The target is a pectinesterase inhibitor domain-containing protein from Cucurbitaceae.

Target sequence: MNLLNSTLLISLLFALFSPAKPDAAYIQNLCGKTEQPKICSDCLNSGQGSQSAIGRGLALIAVECAERNTKLMAQRVGNLVRSTPESTLKTLLNECWMSTGYAAGNFPGIARSVAAGDYGGGKSVLEITIRNVNMCMDNFKKNPSILVPSEVLAGTVAVTQDCRIVTQILNNI

Starting nanobody, numbered sequentially along the chain: EVQLVESGGGVVQPGGSLRLSCVASRIKFRINIMAWYRQTPGNQRDWLATIDTGGLTTYADSVKGRFTVSRDNAKNTVYLQMNSLRPEDTALYYCRDNEYDYWGQGTLVTVSS

The two are predicted to dock like this:
Amino acid sequence: MNLLNSTLLISLLFALFSPAKPDAAYIQNLCGKTEQPKICSDCLNSGQGSQSAIGRGLALIAVECAERNTKLMAQRVGNLVRSTPESTLKTLLNECWMSTGYAAGNFPGIARSVAAGDYGGGKSVLEITIRNVNMCMDNFKKNPSILVPSEVLAGTVAVTQDCRIVTQILNNI
Amino acid sequence: EVQLVESGGGVVQPGGSLRLSCVASRIKFRINIMAWYRQTPGNQRDWLATIDTGGLTTYADSVKGRFTVSRDNAKNTVYLQMNSLRPEDTALYYCRDNEYDYWGQGTLVTVSS
């Protein structure tokens, strides 16, 4: 009688189909496939709770990190606008504030696409988001006598890195 | 609330072309990011192309070089020009407003000899 063997096989199959909780080794392996493994792992380890699917759940944590840094950049640029007298610099900062505001507004749609398993749709809006943030830098490059504020440069780098990490996670899950 | 209406679907031979339109009506907000999707028999809707208000575009690899998305903001319309159509392009084609997750009814494209 093979009832014990059948029960073990059913239990093994159930375990293989059950969502596994993220752990340090799983996150390290996934993030090792990204251009920025340290930034990826710091982000993924910062999230609370797992989704029902490990890969998609981690991707959503990465979307939250990108959204947070984009909102932070938009806030910092807005603060610069308010503290800057009328000038060409203030005009550039206002344009940057608008572009980063659009970028921050993209993340709810990205999150919905990823949550629905629509990784192509999500990645397409991530690419647009990178272009939005870089439009801010491109406008400063057109005015080379004006130094790029550190908040603009640091924010552009951070948001671009975070968006690329999300895309790279989506490519490997 | 926004209504999206796709049109331009039909029957075409392999290698042929079709131009789909998606008209957004009842606009109480600015159309921002619009996308085209398709649903093949027995499958989920797959993303094809995305276009933002300024005309920046991205494409799925399966249609890159054959399909072109464009928009006319004055008419609240996005277009999908589909060239070099193949039997595997047979699908129900949808447009989507990505900001509010609105979908149209779909327009059927059939590619067969």
């Amino acid at each position: 009688m093979n009832l014990l063997n059948s029960t073990l096989l059913i239990s093994l199959l159930f375990a293989l189909f059950s969502p596994a909780k993220p752990d340090a080794a799983y996150i390290q392996n996934l993030c090792g496939k990204t251009e920025q493994p340290k930034i990826c792992s710091d982000c993924l380890n910062s999230g609370q709770g797992s989704q029902s699917a490990i890969g998609r759940g981690l991707a959503l944590i990465a979307v939250e990190c990108a959204e947070r840094n984009t909102k932070l950049m938009a806030q910092r640029v807005g603060n610069l606008v308010r503290s800057t007298p009328e000038s060409t610099l203030k005009t550039l900062l206002n344009e940057c504030w608008m572009s980063t505001g659009y970028a921050a507004g993209n993340f709810p749609g990205i999150a919905r696409s990823v949550a629905a398993g629509d990784y192509g749709g999500g990645k397409s809006v991530l690419e647009i988001t990178i272009r939005n943030v870089n439009m801010c830098m491109d406008n400063f490059k057109k005015n080379p006598s004006i130094l790029v504020p550190s908040e603009v440069l640091a924010g552009t780098v951070a948001v671009t890195q975070d968006c690329r990490i999300v895309t790279q996670i989506l490519n490997n899950i | 609330e926004v209504q999206l209406v796709e049109s331009g679907g039909g029957v075409v031979q392999p290698g042929g072309s079709l131009r789909l339109s998606c008209v957004a009506s009842r606009i109480k907000f600015r159309i921002n990011i619009m996308a085209w999707y398709r649903q093949t028999p027995g499958n989920q809707r797959d993303w094809l192309a995305t276009i933002d208000t300024g005309g920046l575009t991205t494409y799925a690899d399966s249609v890159k070089g054959r399909f072109t998305v464009s928009r006319d903001n004055a008419k609240n319309t996005v277009y999908l020009q589909m060239n070099s159509l193949r039997p595997e392009d047979t699908a129900l084609y949808y447009c989507r407003d990505n900001e509010y997750d609105y979908w149209g009814q779909g327009t059927l494209v059939t590619v067969s000899s």

All structures here are computed, so every effect on binding is a prediction and none is a measurement.

The first design makes the replacement I33L in CDR1, where the binder's isoleucine rests against the target's V125 and I128. The result is a better predicted binder and becomes the parent. Leucine keeps both contacts and also reaches the target's N106. It is just as hydrophobic as isoleucine but branches one carbon farther from the backbone, which probably lets it fit this helical surface more closely.

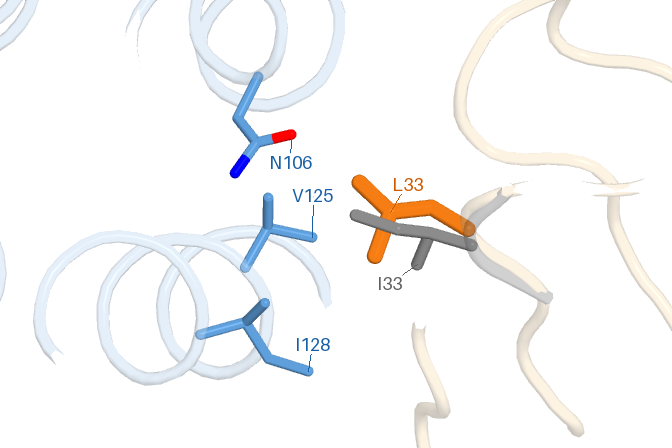
I33L beside the target's N106, V125 and I128, with the old side chain in gray, the new one in orange and target residues in blue. Throughout, dashed lines are the polar contacts of just the one model drawn; the discussion ignores those that don't recur across predictions.

Next door, N32L replaces a CDR1 asparagine that has no consistent contact with the target. This is a much poorer predicted binder than the parent, and the model cannot place it reliably on the target. The contacts do not explain why. Asparagine may help shape the loop in a way that leucine cannot.

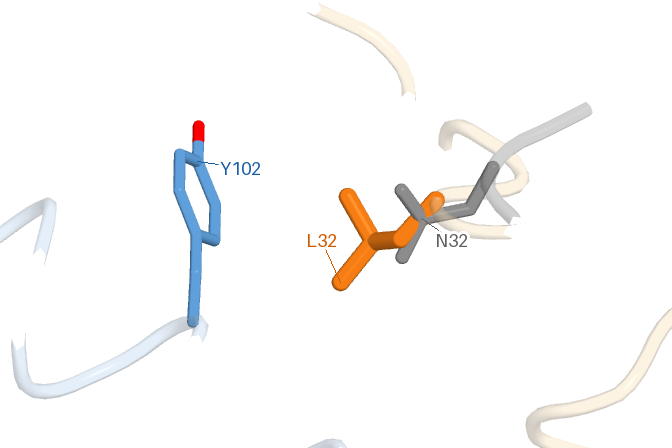
N32L, shown with the target's Y102.

T50M changes a CDR2 threonine that hydrogen bonds to the target's S124 and touches I128. A much poorer predicted binder results, with no dependable binding mode. Methionine has no hydroxyl to offer S124, and its longer chain may crowd a spot that lies close to the target helix.

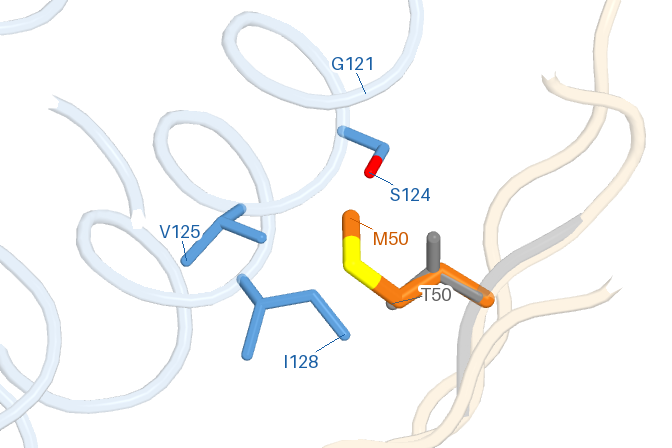
T50M laid onto the parent's pose, near the target's G121, S124, V125 and I128.

T50A puts a smaller residue in place of the same threonine, the partner of S124 and I128. It too is a far poorer predicted binder, and its position on the target is uncertain. Alanine can hardly cause crowding, so excess bulk cannot be the only problem at this site. The likely cost is losing the hydroxyl and some of the surface that meets I128.

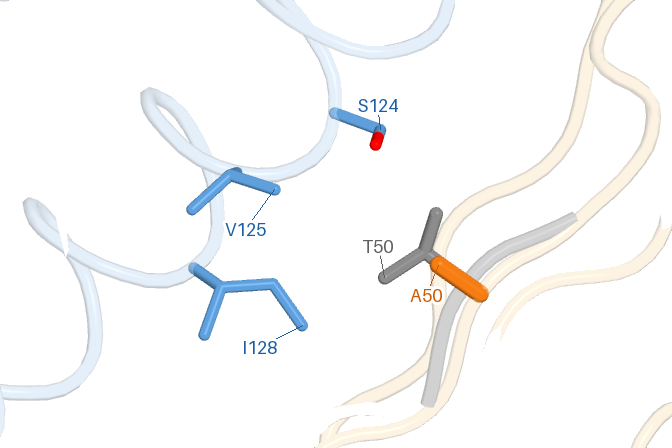
T50A laid onto the parent's pose, with the target's S124, V125 and I128.

In CDR3, R96H replaces an arginine that forms a salt bridge with the target's D118 and a hydrogen bond with S113. The design is a much poorer predicted binder, for which no convincing complex emerges. Histidine is shorter and mostly uncharged at neutral pH, so it probably lacks both the reach and the charge to serve these partners.

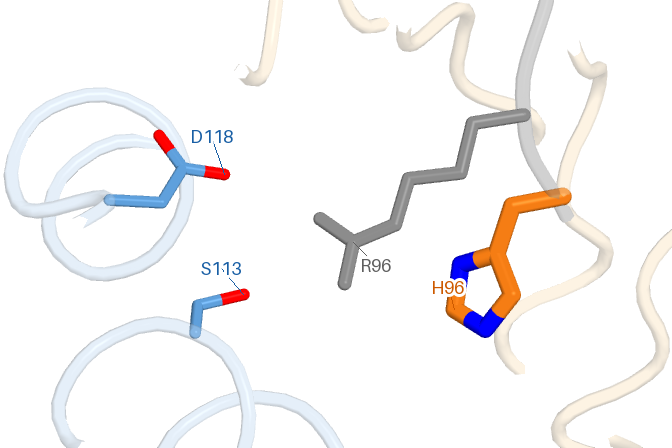
R96H with the target's S113 and D118.

L56F swaps an aromatic ring for the CDR2 leucine that lies against the target's R131. Compared with the parent, this is a far poorer predicted binder, and the model does not settle on a placement. Aromatic rings often stack well on arginine, but this site may have room only for a smaller, more pliable side chain.

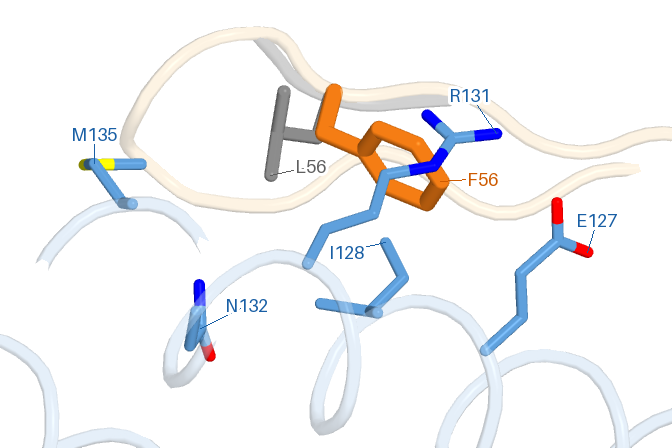
L56F laid onto the parent's pose, among the target's E127, I128, R131, N132 and M135.

L33R revisits the CDR1 leucine, which touches the target's N106, V125 and I128. Arginine makes the nanobody a much poorer predicted binder, with no trustworthy pose. A long, charged side chain is likely a bad match for valine and isoleucine, which offer nothing to compensate for stripping water from the charge.

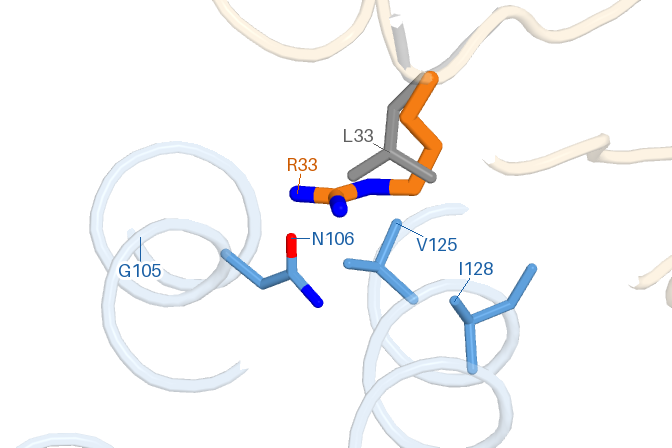
L33R laid onto the parent's pose, next to the target's G105, N106, V125 and I128.

G54F adds a side chain at a CDR2 glycine that makes no regular contact with the target. This design is a much better predicted binder, and it takes over as the parent, carrying I33L+G54F. The new ring settles against the target's S99, Y102 and M135, and the binder's N32 and T53 now touch Y102 as well. Tyrosine and methionine are good partners for phenylalanine, so the gain plausibly comes from covering an unused, largely hydrophobic patch and drawing nearby loop residues into the interface.

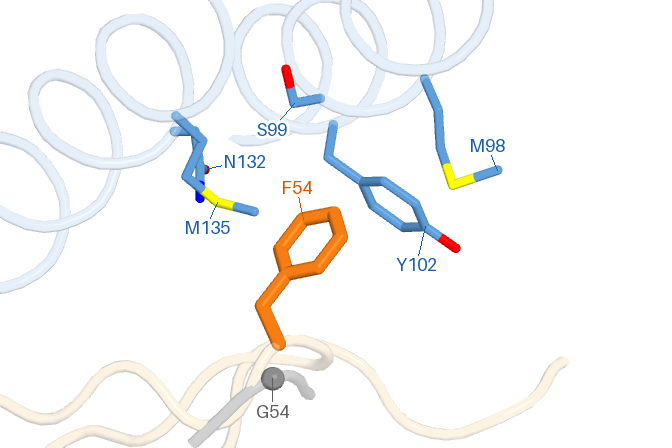
G54F with the target's M98, S99, Y102, N132 and M135.

On this parent, T50R replaces the threonine that still hydrogen bonds to the target's S124 and contacts I128. The outcome is a far poorer predicted binder whose docking is unresolved. Arginine can donate hydrogen bonds, but it is probably too long for the space that threonine occupies, and it brings a charge close to hydrophobic residues.

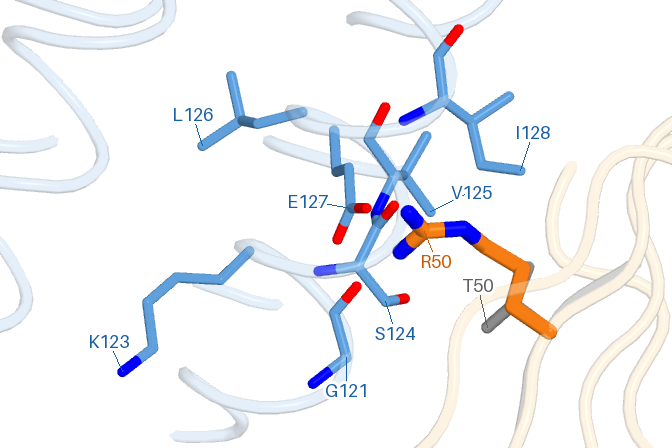
T50R laid onto the parent's pose, with the target's G121 and K123 through I128.

T50Q offers a neutral, polar substitute for that threonine and its contacts with S124 and I128. It is a much poorer predicted binder. Glutamine does retain a hydrogen bond to S124, but it touches V125 instead of I128. Together with methionine, alanine and arginine, it suggests that the hydrogen bond alone is not enough: the position seems to need that bond from a compact side chain of threonine's shape.

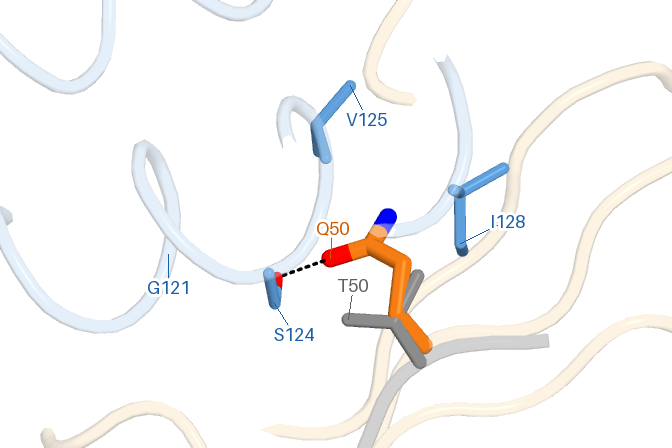
T50Q near the target's G121, S124, V125 and I128.

L56A trims the binder's leucine beside the target's R131 to a methyl group. The trimmed design is a far poorer predicted binder, and no reliable pose is found. Alanine probably cannot cover the hydrocarbon stem of the arginine. Since phenylalanine also fared badly on an earlier parent, the site appears to favor an intermediate size.

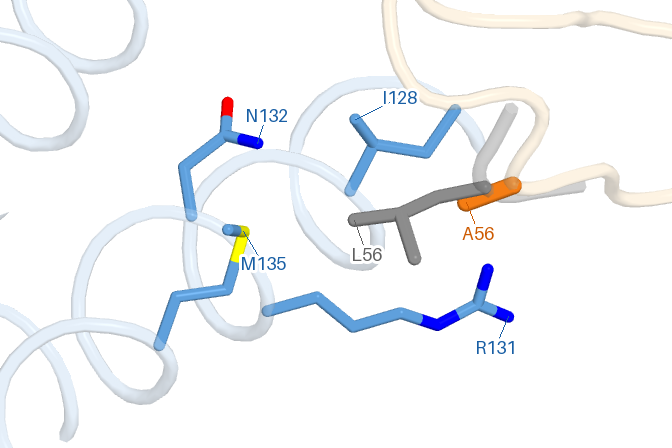
L56A with the target's I128, R131, N132 and M135.

D52T alters a CDR2 aspartate that leans on the target's I128 and hydrogen bonds to N132. Here the nanobody becomes a much poorer predicted binder. Threonine stays in touch with I128 but loses the bond to N132. The change also spreads along the loop, as the binder's T53 parts from Y102 and its F54 from S99 and M135. The aspartate's hydrogen bond may therefore anchor CDR2 so that its neighbors can reach their own partners.

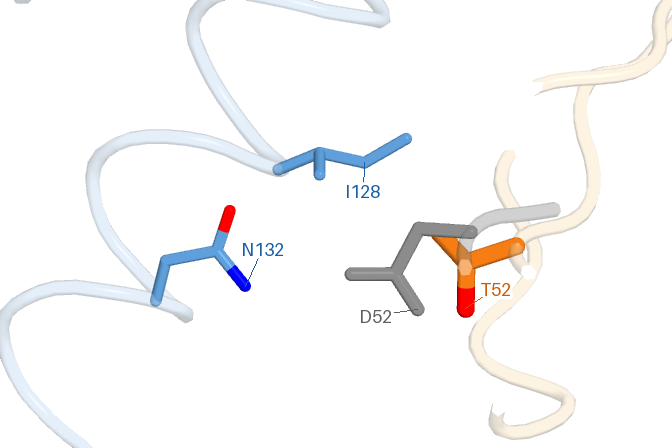
D52T with the target's I128 and N132.

L56P places proline where the parent's leucine meets the target's R131. This gives a far poorer predicted binder, with an ill-defined position on the target. Like alanine, proline lacks leucine's reach. It also constrains the backbone, which could disturb the adjacent binder residue T57 and its backbone hydrogen bond to R131.

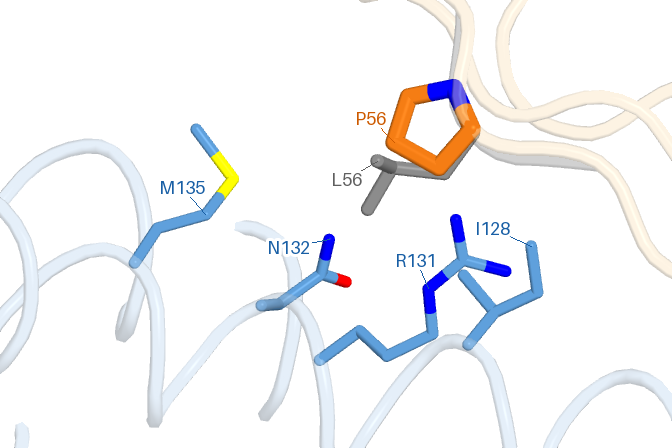
L56P laid onto the parent's pose, beside the target's I128, R131, N132 and M135.

L33A shortens the CDR1 leucine that contacts the target's N106, V125 and I128. The design is a much poorer predicted binder and cannot be docked with any certainty. Alanine is nonpolar but presumably leaves a gap. Of the four residues seen at this position, the two with branched hydrophobic side chains do best, which points to a need for both bulk and hydrophobicity.

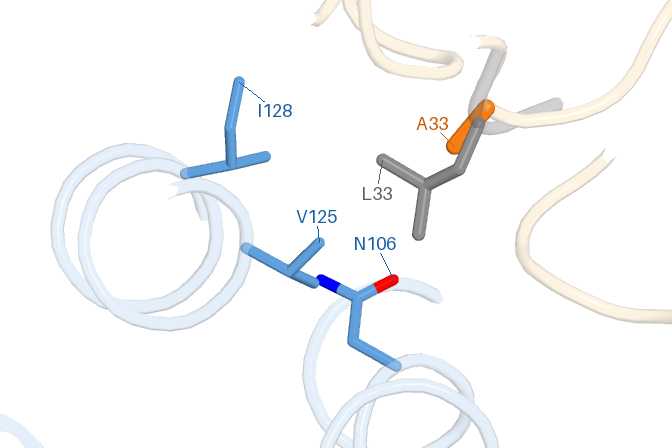
L33A laid onto the parent's pose, with the target's N106, V125 and I128.

N32Q lengthens the binder's asparagine, which in this parent touches the target's Y102, by one carbon. It is a poorer predicted binder, so the parent stays as it is. Glutamine keeps the Y102 contact and even adds a hydrogen bond to the target's N106, which leaves the decline unexplained by the contacts. As with leucine earlier, something about asparagine's fit in the loop may be lost.

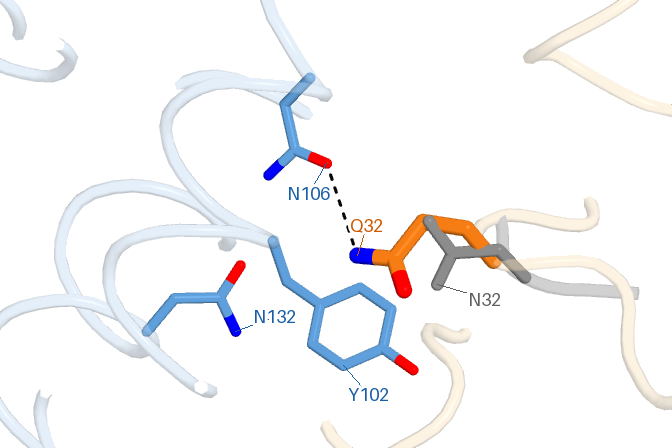
N32Q with the target's Y102, N106 and N132.

N98F replaces a CDR3 asparagine whose contact with the target is a backbone hydrogen bond to R112. The result is a much better predicted binder, and the parent now carries I33L+G54F+N98F. The backbone bond survives, while the ring adds contacts with the target's G109, G121 and V125. Glycines leave open space on a helix surface, and a flat ring probably fills that space well, with the valine supplying a hydrophobic edge.

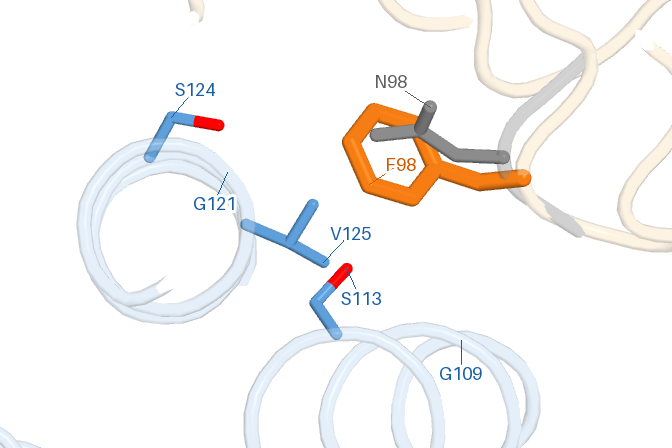
N98F among the target's G109, S113, G121, S124 and V125.

T53Y enlarges the CDR2 threonine that sits against the target's Y102. This is an about equally good predicted binder, and the replacement is not carried forward. Tyrosine keeps the Y102 contact and extends to the target's M98, while the binder's W47 loses a hydrogen bond to S124. The gain and the loss may roughly cancel.

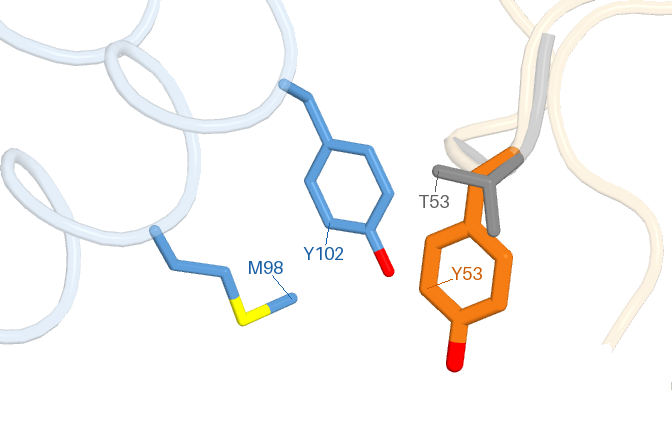
T53Y with the target's M98 and Y102.

The best design overall is I33L+G54F+N98F, a much better predicted binder than the starting nanobody, with a confidently modeled interface.

Its sequence: EVQLVESGGGVVQPGGSLRLSCVASRIKFRINLMAWYRQTPGNQRDWLATIDTFGLTTYADSVKGRFTVSRDNAKNTVYLQMNSLRPEDTALYYCRDFEYDYWGQGTLVTVSS

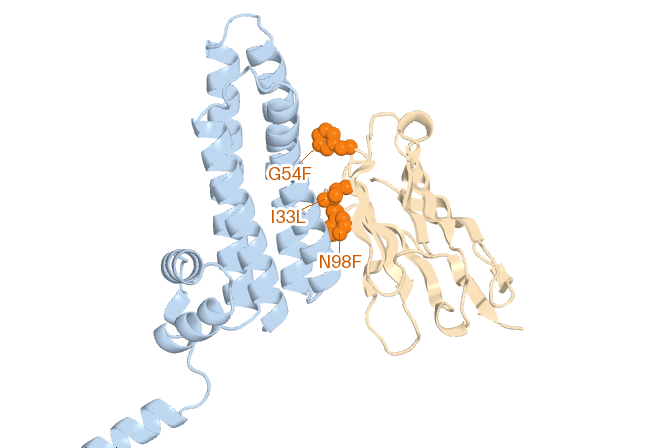
The whole final complex, with the target in pale blue, the binder in pale orange and the side chains that differ from the start as orange spheres.

For this mostly helical site, the predictions favor hydrophobic side chains in specific places. The largest gains come from phenylalanines at binder positions that had no side-chain contact: F54 covers the target's M98, S99, Y102 and M135, and F98 lies over G109, G121 and V125. Leucine is the preferred residue at binder position 33, against the target's V125, and at 56, against R131.

The predictions also favor keeping the polar anchors. The binder's compact T50 bonds to the target's S124, D52 bonds to N132, and the long, positive R96 serves S113 and D118. Binder position 32 does best with asparagine, whereas 53 accepts either threonine or tyrosine. Further support comes from binder residues that were never varied, including Y37 at the target's D118, W47 at G120, G121 and S124, and the backbone bonds from T57 to R131 and from E99 to R112.

The changes to avoid, by these predictions, are a charged or tiny side chain at binder position 33, a longer or smaller one at 50, alanine, proline or phenylalanine at 56, and swaps that break the polar bonds at 52 and 96. Added bulk is favored where the target has uncovered surface to receive it, and an extra contact does not by itself make a better predicted binder.